# Substitutions in a minibinder against an Acinetobacter BLUF domain-containing protein

Target sequence: MKVRYCYFGLIDSQDNETLIEKLKFIHETISRYSHKYQICGVFYYANQSFFHCLEGKKETVHKLLSYLHASGKLIDIKVYQNISIESLHYQTWSMKYVHKESDIIKFFNKIGHQLFCPLLLNDKNIDKLVNIIFSEISNESINKLAKGYKNRGKSFY

Starting binder sequence: MLSKYDTVFKFYSMLLNKYPLEDGLEVDIVNVPGNDIKVIVIYPDAKGPDDYEVYTVDDLRKIVQ

Computed backbone of the complex, before any changes:
Amino acid sequence: MKVRYCYFGLIDSQDNETLIEKLKFIHETISRYSHKYQICGVFYYANQSFFHCLEGKKETVHKLLSYLHASGKLIDIKVYQNISIESLHYQTWSMKYVHKESDIIKFFNKIGHQLFCPLLLNDKNIDKLVNIIFSEISNESINKLAKGYKNRGKSFY
Amino acid sequence: MLSKYDTVFKFYSMLLNKYPLEDGLEVDIVNVPGNDIKVIVIYPDAKGPDDYEVYTVDDLRKIVQ
């Protein structure tokens, strides 16, 4: 049985660990399980806030959530969705910064917020945010990965 | 030799030293099939939506040494 678990909150900032170290832990935890088990979804972050949509087999998703919760890195958690699904919405698992020109930030600006913070949203507006996030798959990493080798002329200096 | 996770996040740290995220840097760190990671970067000076880079772990190992 496959599930979709969507939740949001804050990335804890009150310890000595940097944001990069926390993101690395989260990414490594997901990657280890997605190698052995089909785990897909998206992790959005900015402004010490996050939104995470996680899809896969129920037992694996629950185990991942247990590890992530026990880490203490994700706090003030609010659950948006925890449902059974017949098919995955995502084909990969991606960790994405919410950049200033994103449709996500444009949505927050439209409703009077300058910064990404799902905790500020009422039920109607969280529904709208989730629809934006789910619809971004047409502009997403999958399309770029299919084309990416054609753009490999640039190097980091 | 750094692990693939250490390599990717060392690169991300180097990116952030050069391009604050608020300047329009876009970073997507993707788990792909075959126990592999790809990093997609759109730099602040990008000319359009097709002006992006895709880095493999091997590419990044050369960059972060």

All structures and binding effects described here were computed, not measured.

## Binder loops

When L21V was made in the starting design, predicted binding was poorer. Valine still rested against target Y97, as leucine had, but binder L16 lost contact with target I20 and binder N31 no longer packed against target W93. The shorter, β-branched side chain may have seated this loop less well, and leucine was kept.

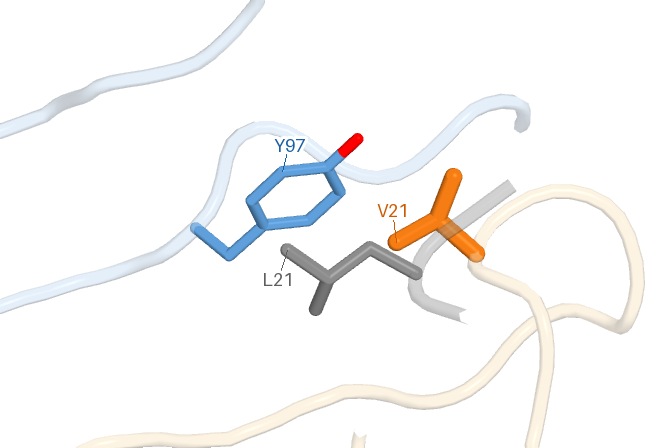
Binder substitution L21V beside target Y97, with the old side chain in gray, the new one in orange and target residues in blue. Throughout, dashed lines are the polar contacts of just the one model drawn; a bond that most other predictions lack is treated as absent in the text.

Variant P49E matched the starting design in predicted affinity. Proline and glutamate each only grazed target K144, so the added negative charge found no steady partner. The substitution was not retained.

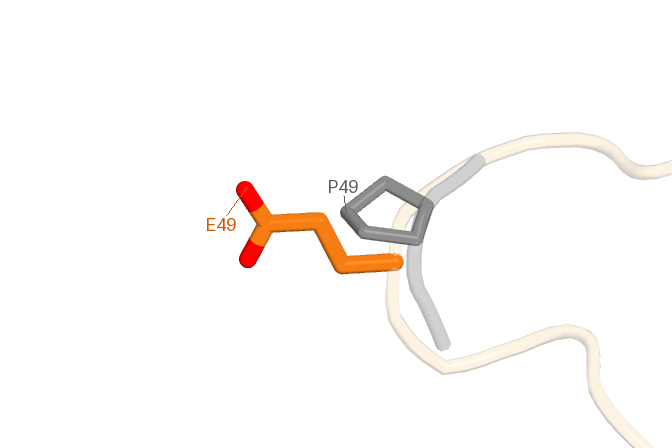
Binder substitution P49E, with no target residue near enough to be drawn.

Modelled engagement of the target by the D51I variant was essentially unchanged. Aspartate had made no persistent contact, and isoleucine merely brushed target N151, R152 and G153. This polar stretch probably offered little to a hydrophobic side chain, and the starting design remained the current lead.

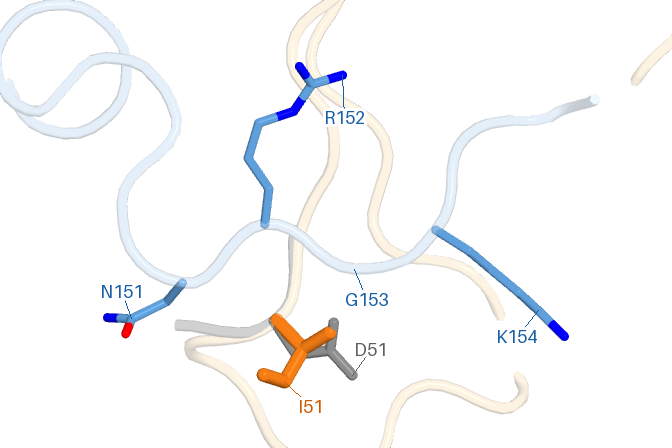
Binder substitution D51I with target N151, R152, G153 and K154.

## The binder's first strand and first helix

The net result of I29K was far poorer predicted binding. Isoleucine had lain against target H27 while its backbone hydrogen-bonded to that of target M95, pairing a binder strand with a target strand. The lysine variant could not be placed reliably on the target and was discarded. A flexible, charged side chain was probably ill suited to this sheltered junction.

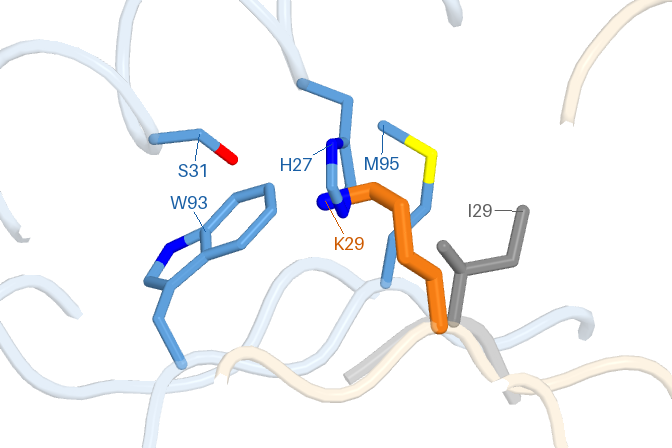
Binder substitution I29K, overlaid on the earlier design's pose, with target H27, S31, W93 and M95.

With F9Q introduced, the predicted affinity of the binder fell. Phenylalanine, on the first helix, had packed against target I20, L23, K24, H27 and M95. Glutamine gained a hydrogen bond to H27 but packed only against K24. The polar bond apparently could not repay the lost hydrophobic surface, and the variant was dropped.

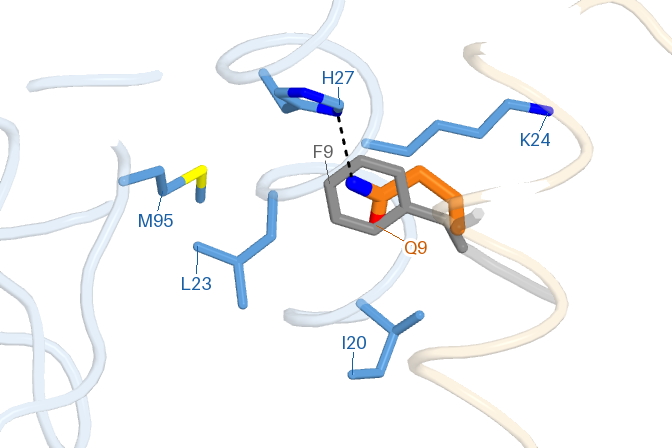
Binder substitution F9Q with target I20, L23, K24, H27 and M95.

When Y5F was made, expected binding was comparable to that of the current lead. Tyrosine had rested on target E28 and S31, and phenylalanine kept these contacts while also reaching target K24 and H27. The ring seemed to matter more than the hydroxyl, but with no clear gain, tyrosine stayed.

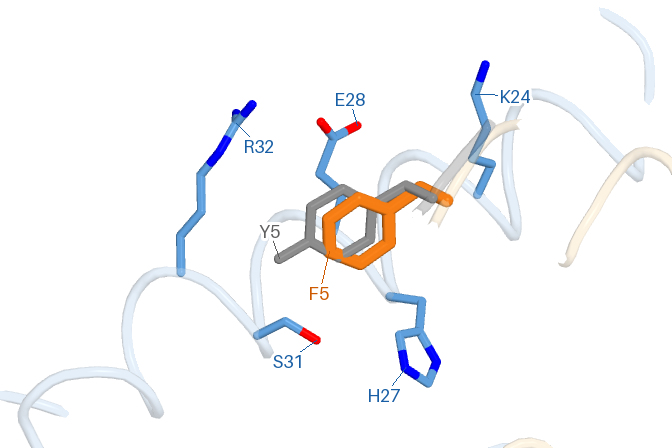
Binder substitution Y5F with target K24, H27, E28, S31 and R32.

Variant L15I was level with the current lead in computed affinity. Leucine, also on the first helix, had packed against target F156, whereas isoleucine had no lasting target contact. That contact thus appeared dispensable, at least when a hydrophobic residue of the same size filled the position. The substitution was not adopted.

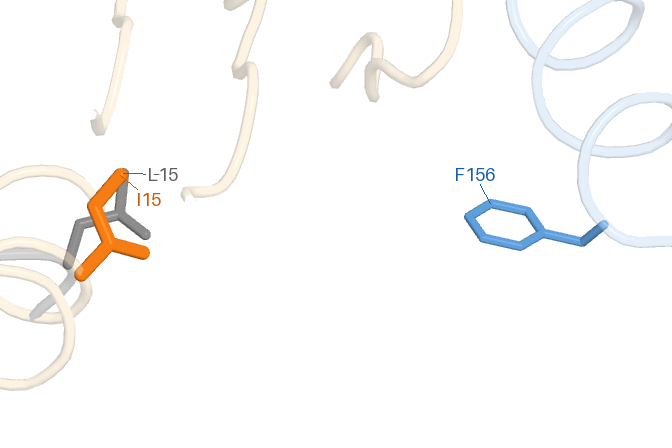
Binder substitution L15I with target F156.

Predicted engagement of the target by the V32I variant strengthened. Valine, on the first strand, had scarcely reached target L145, but isoleucine packed against it, and neighboring binder P33 gained contact with target Q38. The extra carbon plausibly closed a hydrophobic gap while preserving the β-branching that suits a strand. V32I became the current lead.

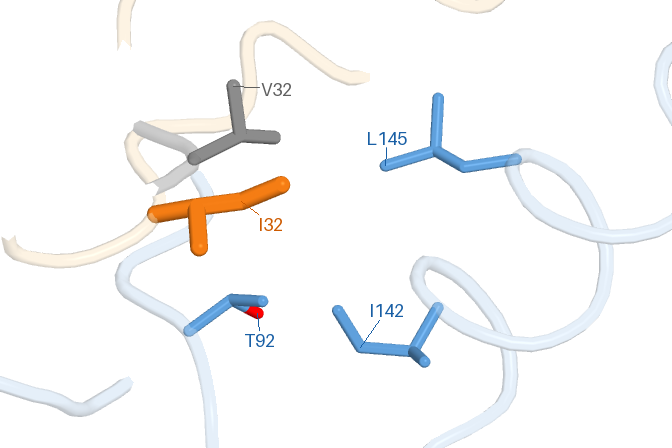
Binder substitution V32I with target T92, I142 and L145.

## Contacts with the target's helices and C-terminal tail

For Y52N, the outcome was poorer predicted binding than with the V32I lead. This loop tyrosine had packed against target K144 and hydrogen-bonded to its backbone, while asparagine only skimmed target K144 and G148. The shorter side chain probably lacked the reach and flat surface to do either job. A new salt bridge from binder D28 to target K144 did not compensate, and tyrosine was kept.

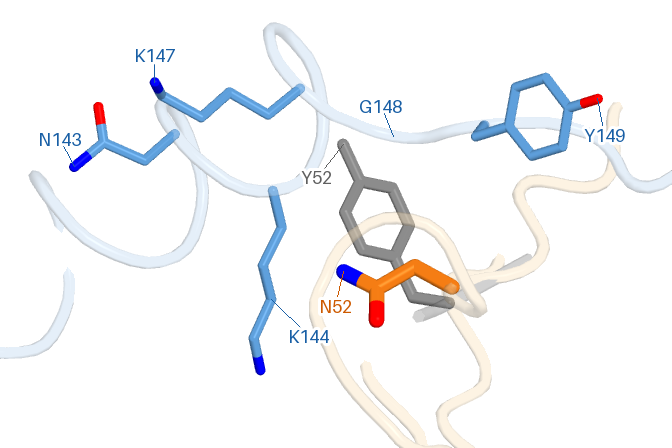
Binder substitution Y52N with target N143, K144, K147, G148 and Y149.

With N31Y introduced, modelled affinity held steady. Asparagine had hydrogen-bonded to target S31 and S34, and tyrosine packed against both instead, giving up the packing on target W93. The backbone hydrogen bonding to W93 survived, suggesting that strand pairing mattered more here than side-chain identity. The current lead was unchanged.

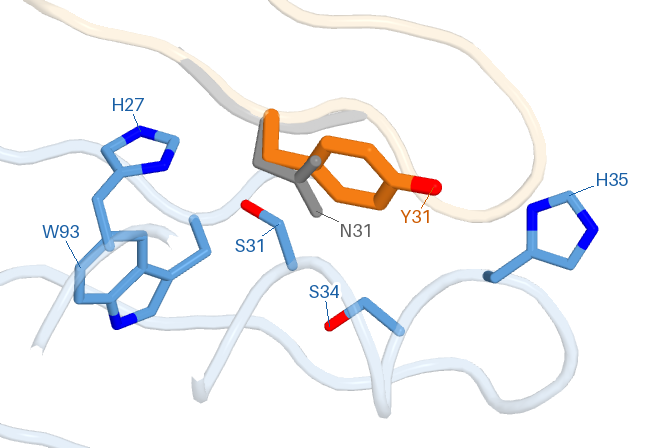
Binder substitution N31Y with target H27, S31, S34, H35 and W93.

When L15A was made, predicted binding was much poorer, and no dependable bound arrangement emerged. Loss of leucine's contact with target F156 was an insufficient explanation, because isoleucine had lost it without penalty. Hydrophobic bulk at this position may instead have supported the binder's own fold. The variant was rejected.

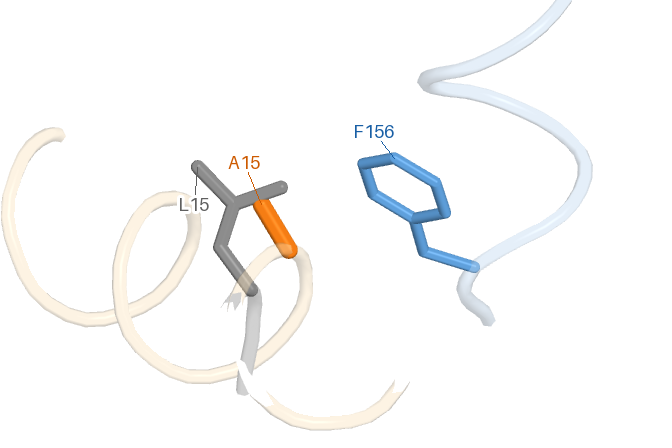
Binder substitution L15A with target F156.

Variant F9Y showed increased predicted affinity relative to the current lead. Tyrosine preserved the packing against target I20, L23, K24, H27 and M95 and added a hydrogen bond to H27. Binder Y5 and N31 also gained hydrogen bonds, to target S31 and H27 respectively. Unlike glutamine, tyrosine supplied a polar group without surrendering the ring, which probably explained the benefit. F9Y/V32I became the current lead.

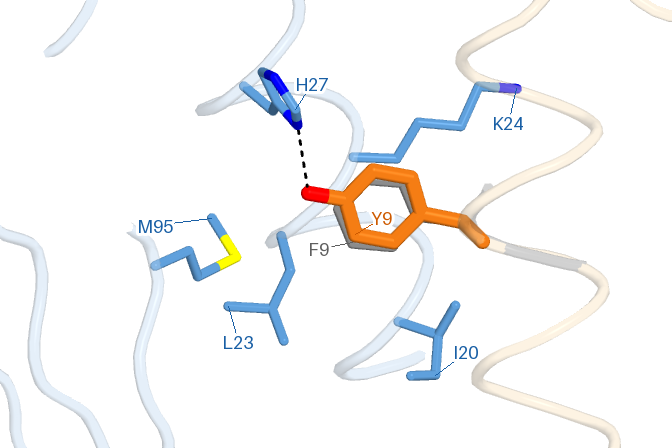
Binder substitution F9Y with target I20, L23, K24, H27 and M95.

## Loops around the binder's later strands

Computed engagement of the target by the P49D variant stayed about the same. Proline had made only glancing contact with target K144, and aspartate had no steady partner at all. As with glutamate, an acidic residue here brought no evident benefit, and it was not carried forward.

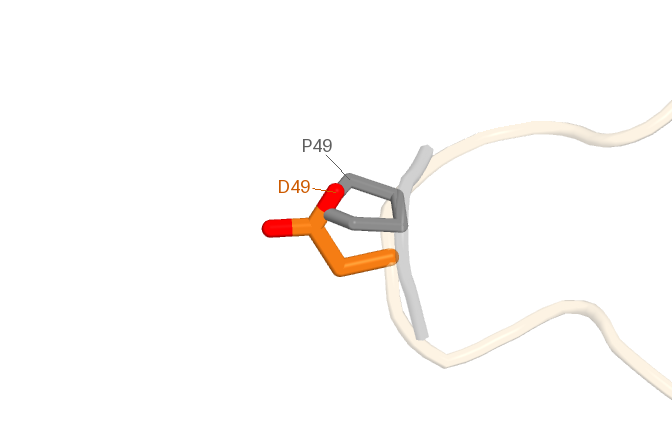
Binder substitution P49D, with no target residue within drawing distance.

On balance, Y43F left predicted binding unaffected. Tyrosine had packed against target K154, and phenylalanine lay against target F156 instead. The target's tail seemed able to accommodate either ring, so the current lead kept its tyrosine.

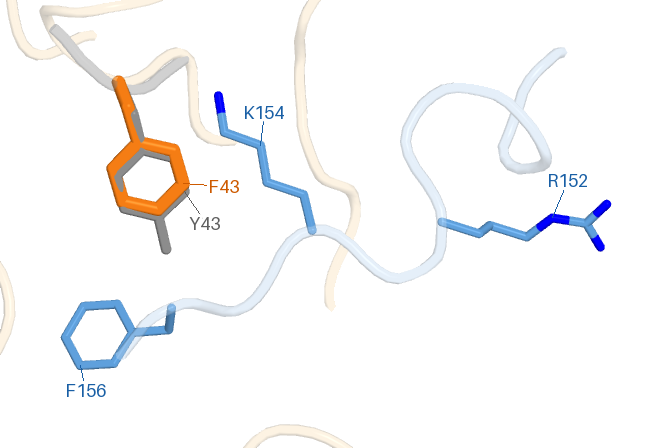
Binder substitution Y43F with target R152, K154 and F156.

With P33L introduced, expected affinity showed no clear change. Leucine packed against target Q38 just as proline had. Contacts from binder K18 to target Y157 and from binder D51 to target R152 disappeared without apparent cost, hinting that these tail interactions contributed little. Proline was retained.

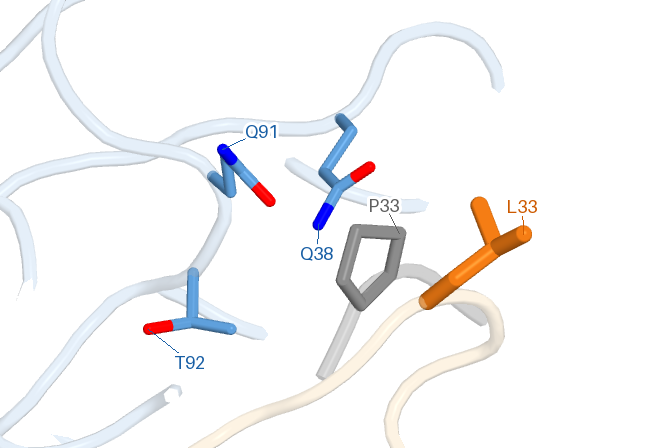
Binder substitution P33L with target Q38, Q91 and T92.

## The binder's first helix and the following loop

When Y9W was made, modelled binding was poorer. Tryptophan reproduced tyrosine's packing partners and its hydrogen bond to target H27, so its own contacts did not explain the decline. Nearby, binder Y5 lost its packing on target K24 and its hydrogen bond to target S31. The larger ring may have nudged the helix out of its best position, and tyrosine stayed.

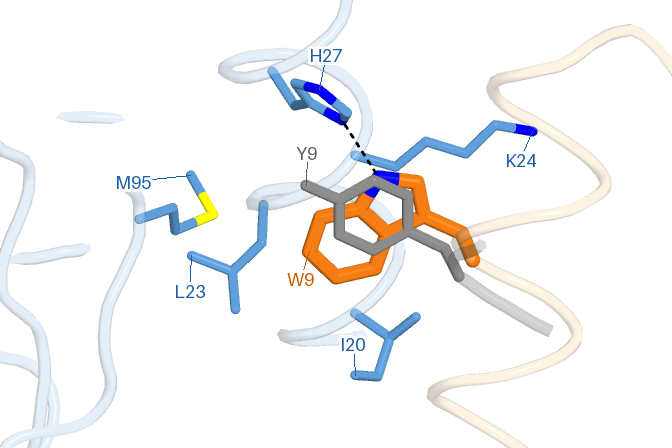
Binder substitution Y9W with target I20, L23, K24, H27 and M95.

Variant L21G had decreased predicted affinity relative to the current lead. Glycine abolished the packing against target Y97, and adjacent binder E22 lost its backbone hydrogen bond to target K100. Together with the valine result, this suggested that the loop depended on leucine's length and shape, beyond simply touching Y97. The substitution was discarded.

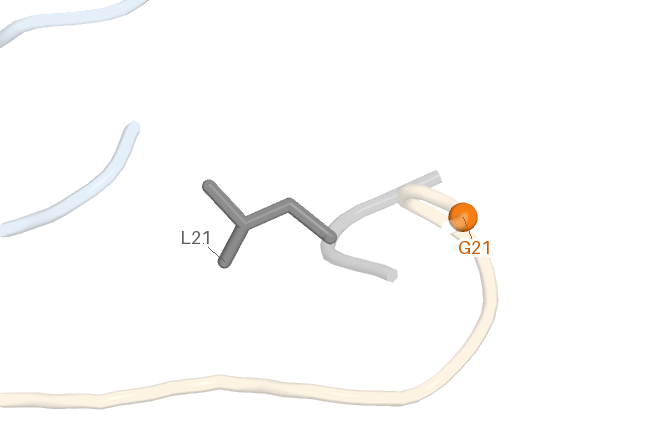
Binder substitution L21G, with the earlier binder overlaid on the new pose and no target residue close enough to be drawn.

Predicted engagement of the target by Y5F, now in the F9Y/V32I background, remained about the same. Phenylalanine kept the packing against target K24, H27, E28 and S31 but could not form tyrosine's hydrogen bond to S31. The hydroxyl again appeared optional, and the current lead stood.

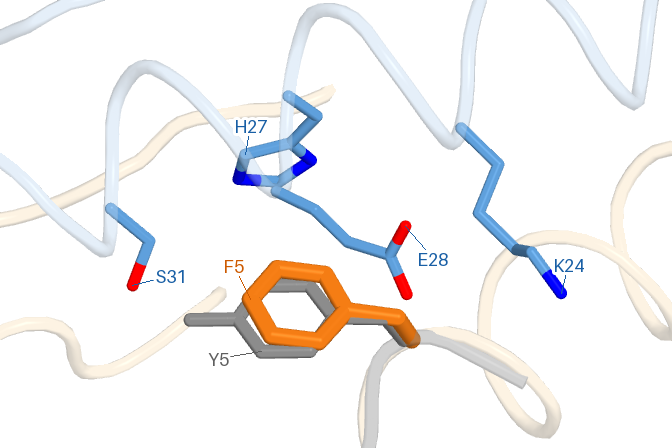
Binder substitution Y5F with target K24, H27, E28 and S31.

The verdict on L15R was far poorer predicted binding. Where leucine had rested on target F156, arginine left the complex without a trustworthy modelled arrangement, and it was not kept. Since isoleucine was tolerated but alanine and arginine were not, the position probably required both bulk and hydrophobicity.

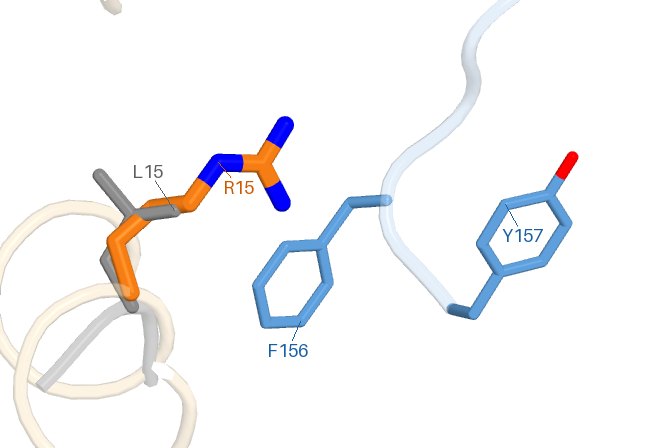
Binder substitution L15R, overlaid on the earlier design's pose, with target F156 and Y157.

## The complete interface

The best design overall was F9Y/V32I, which was predicted to bind better than the starting design and had a confidently modelled interface.

Final binder sequence: MLSKYDTVYKFYSMLLNKYPLEDGLEVDIVNIPGNDIKVIVIYPDAKGPDDYEVYTVDDLRKIVQ

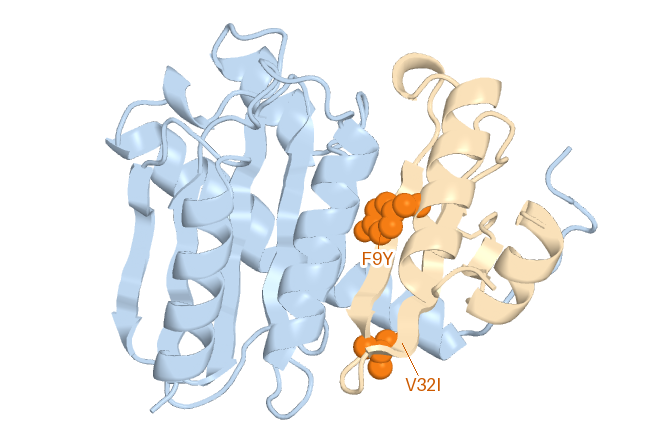
The whole final complex, with the target in pale blue, the binder in pale orange and the side chains that differ from the start as orange spheres.

The predictions favored a binder that set a helix against target I20, L23, K24 and H27 and paired a strand with the backbone of target W93 and M95. At binder position 9, tyrosine was preferred, combining hydrophobic packing with a hydrogen bond to target H27. Along the strand, the models favored isoleucine at 29 and, to reach target L145, isoleucine at 32. They also favored leucine at 21 against target Y97, tyrosine at 52 against target K144, and leucine or isoleucine at 15, possibly to support the fold.

Binder positions 5 and 43 accepted either tyrosine or phenylalanine, and the substitutions tried at 31, 33, 49 and 51 made little predicted difference. The models argued against charge at 15 or 29, against shortening the side chains at 15, 21 or 52, and against either removing or enlarging the ring at 9.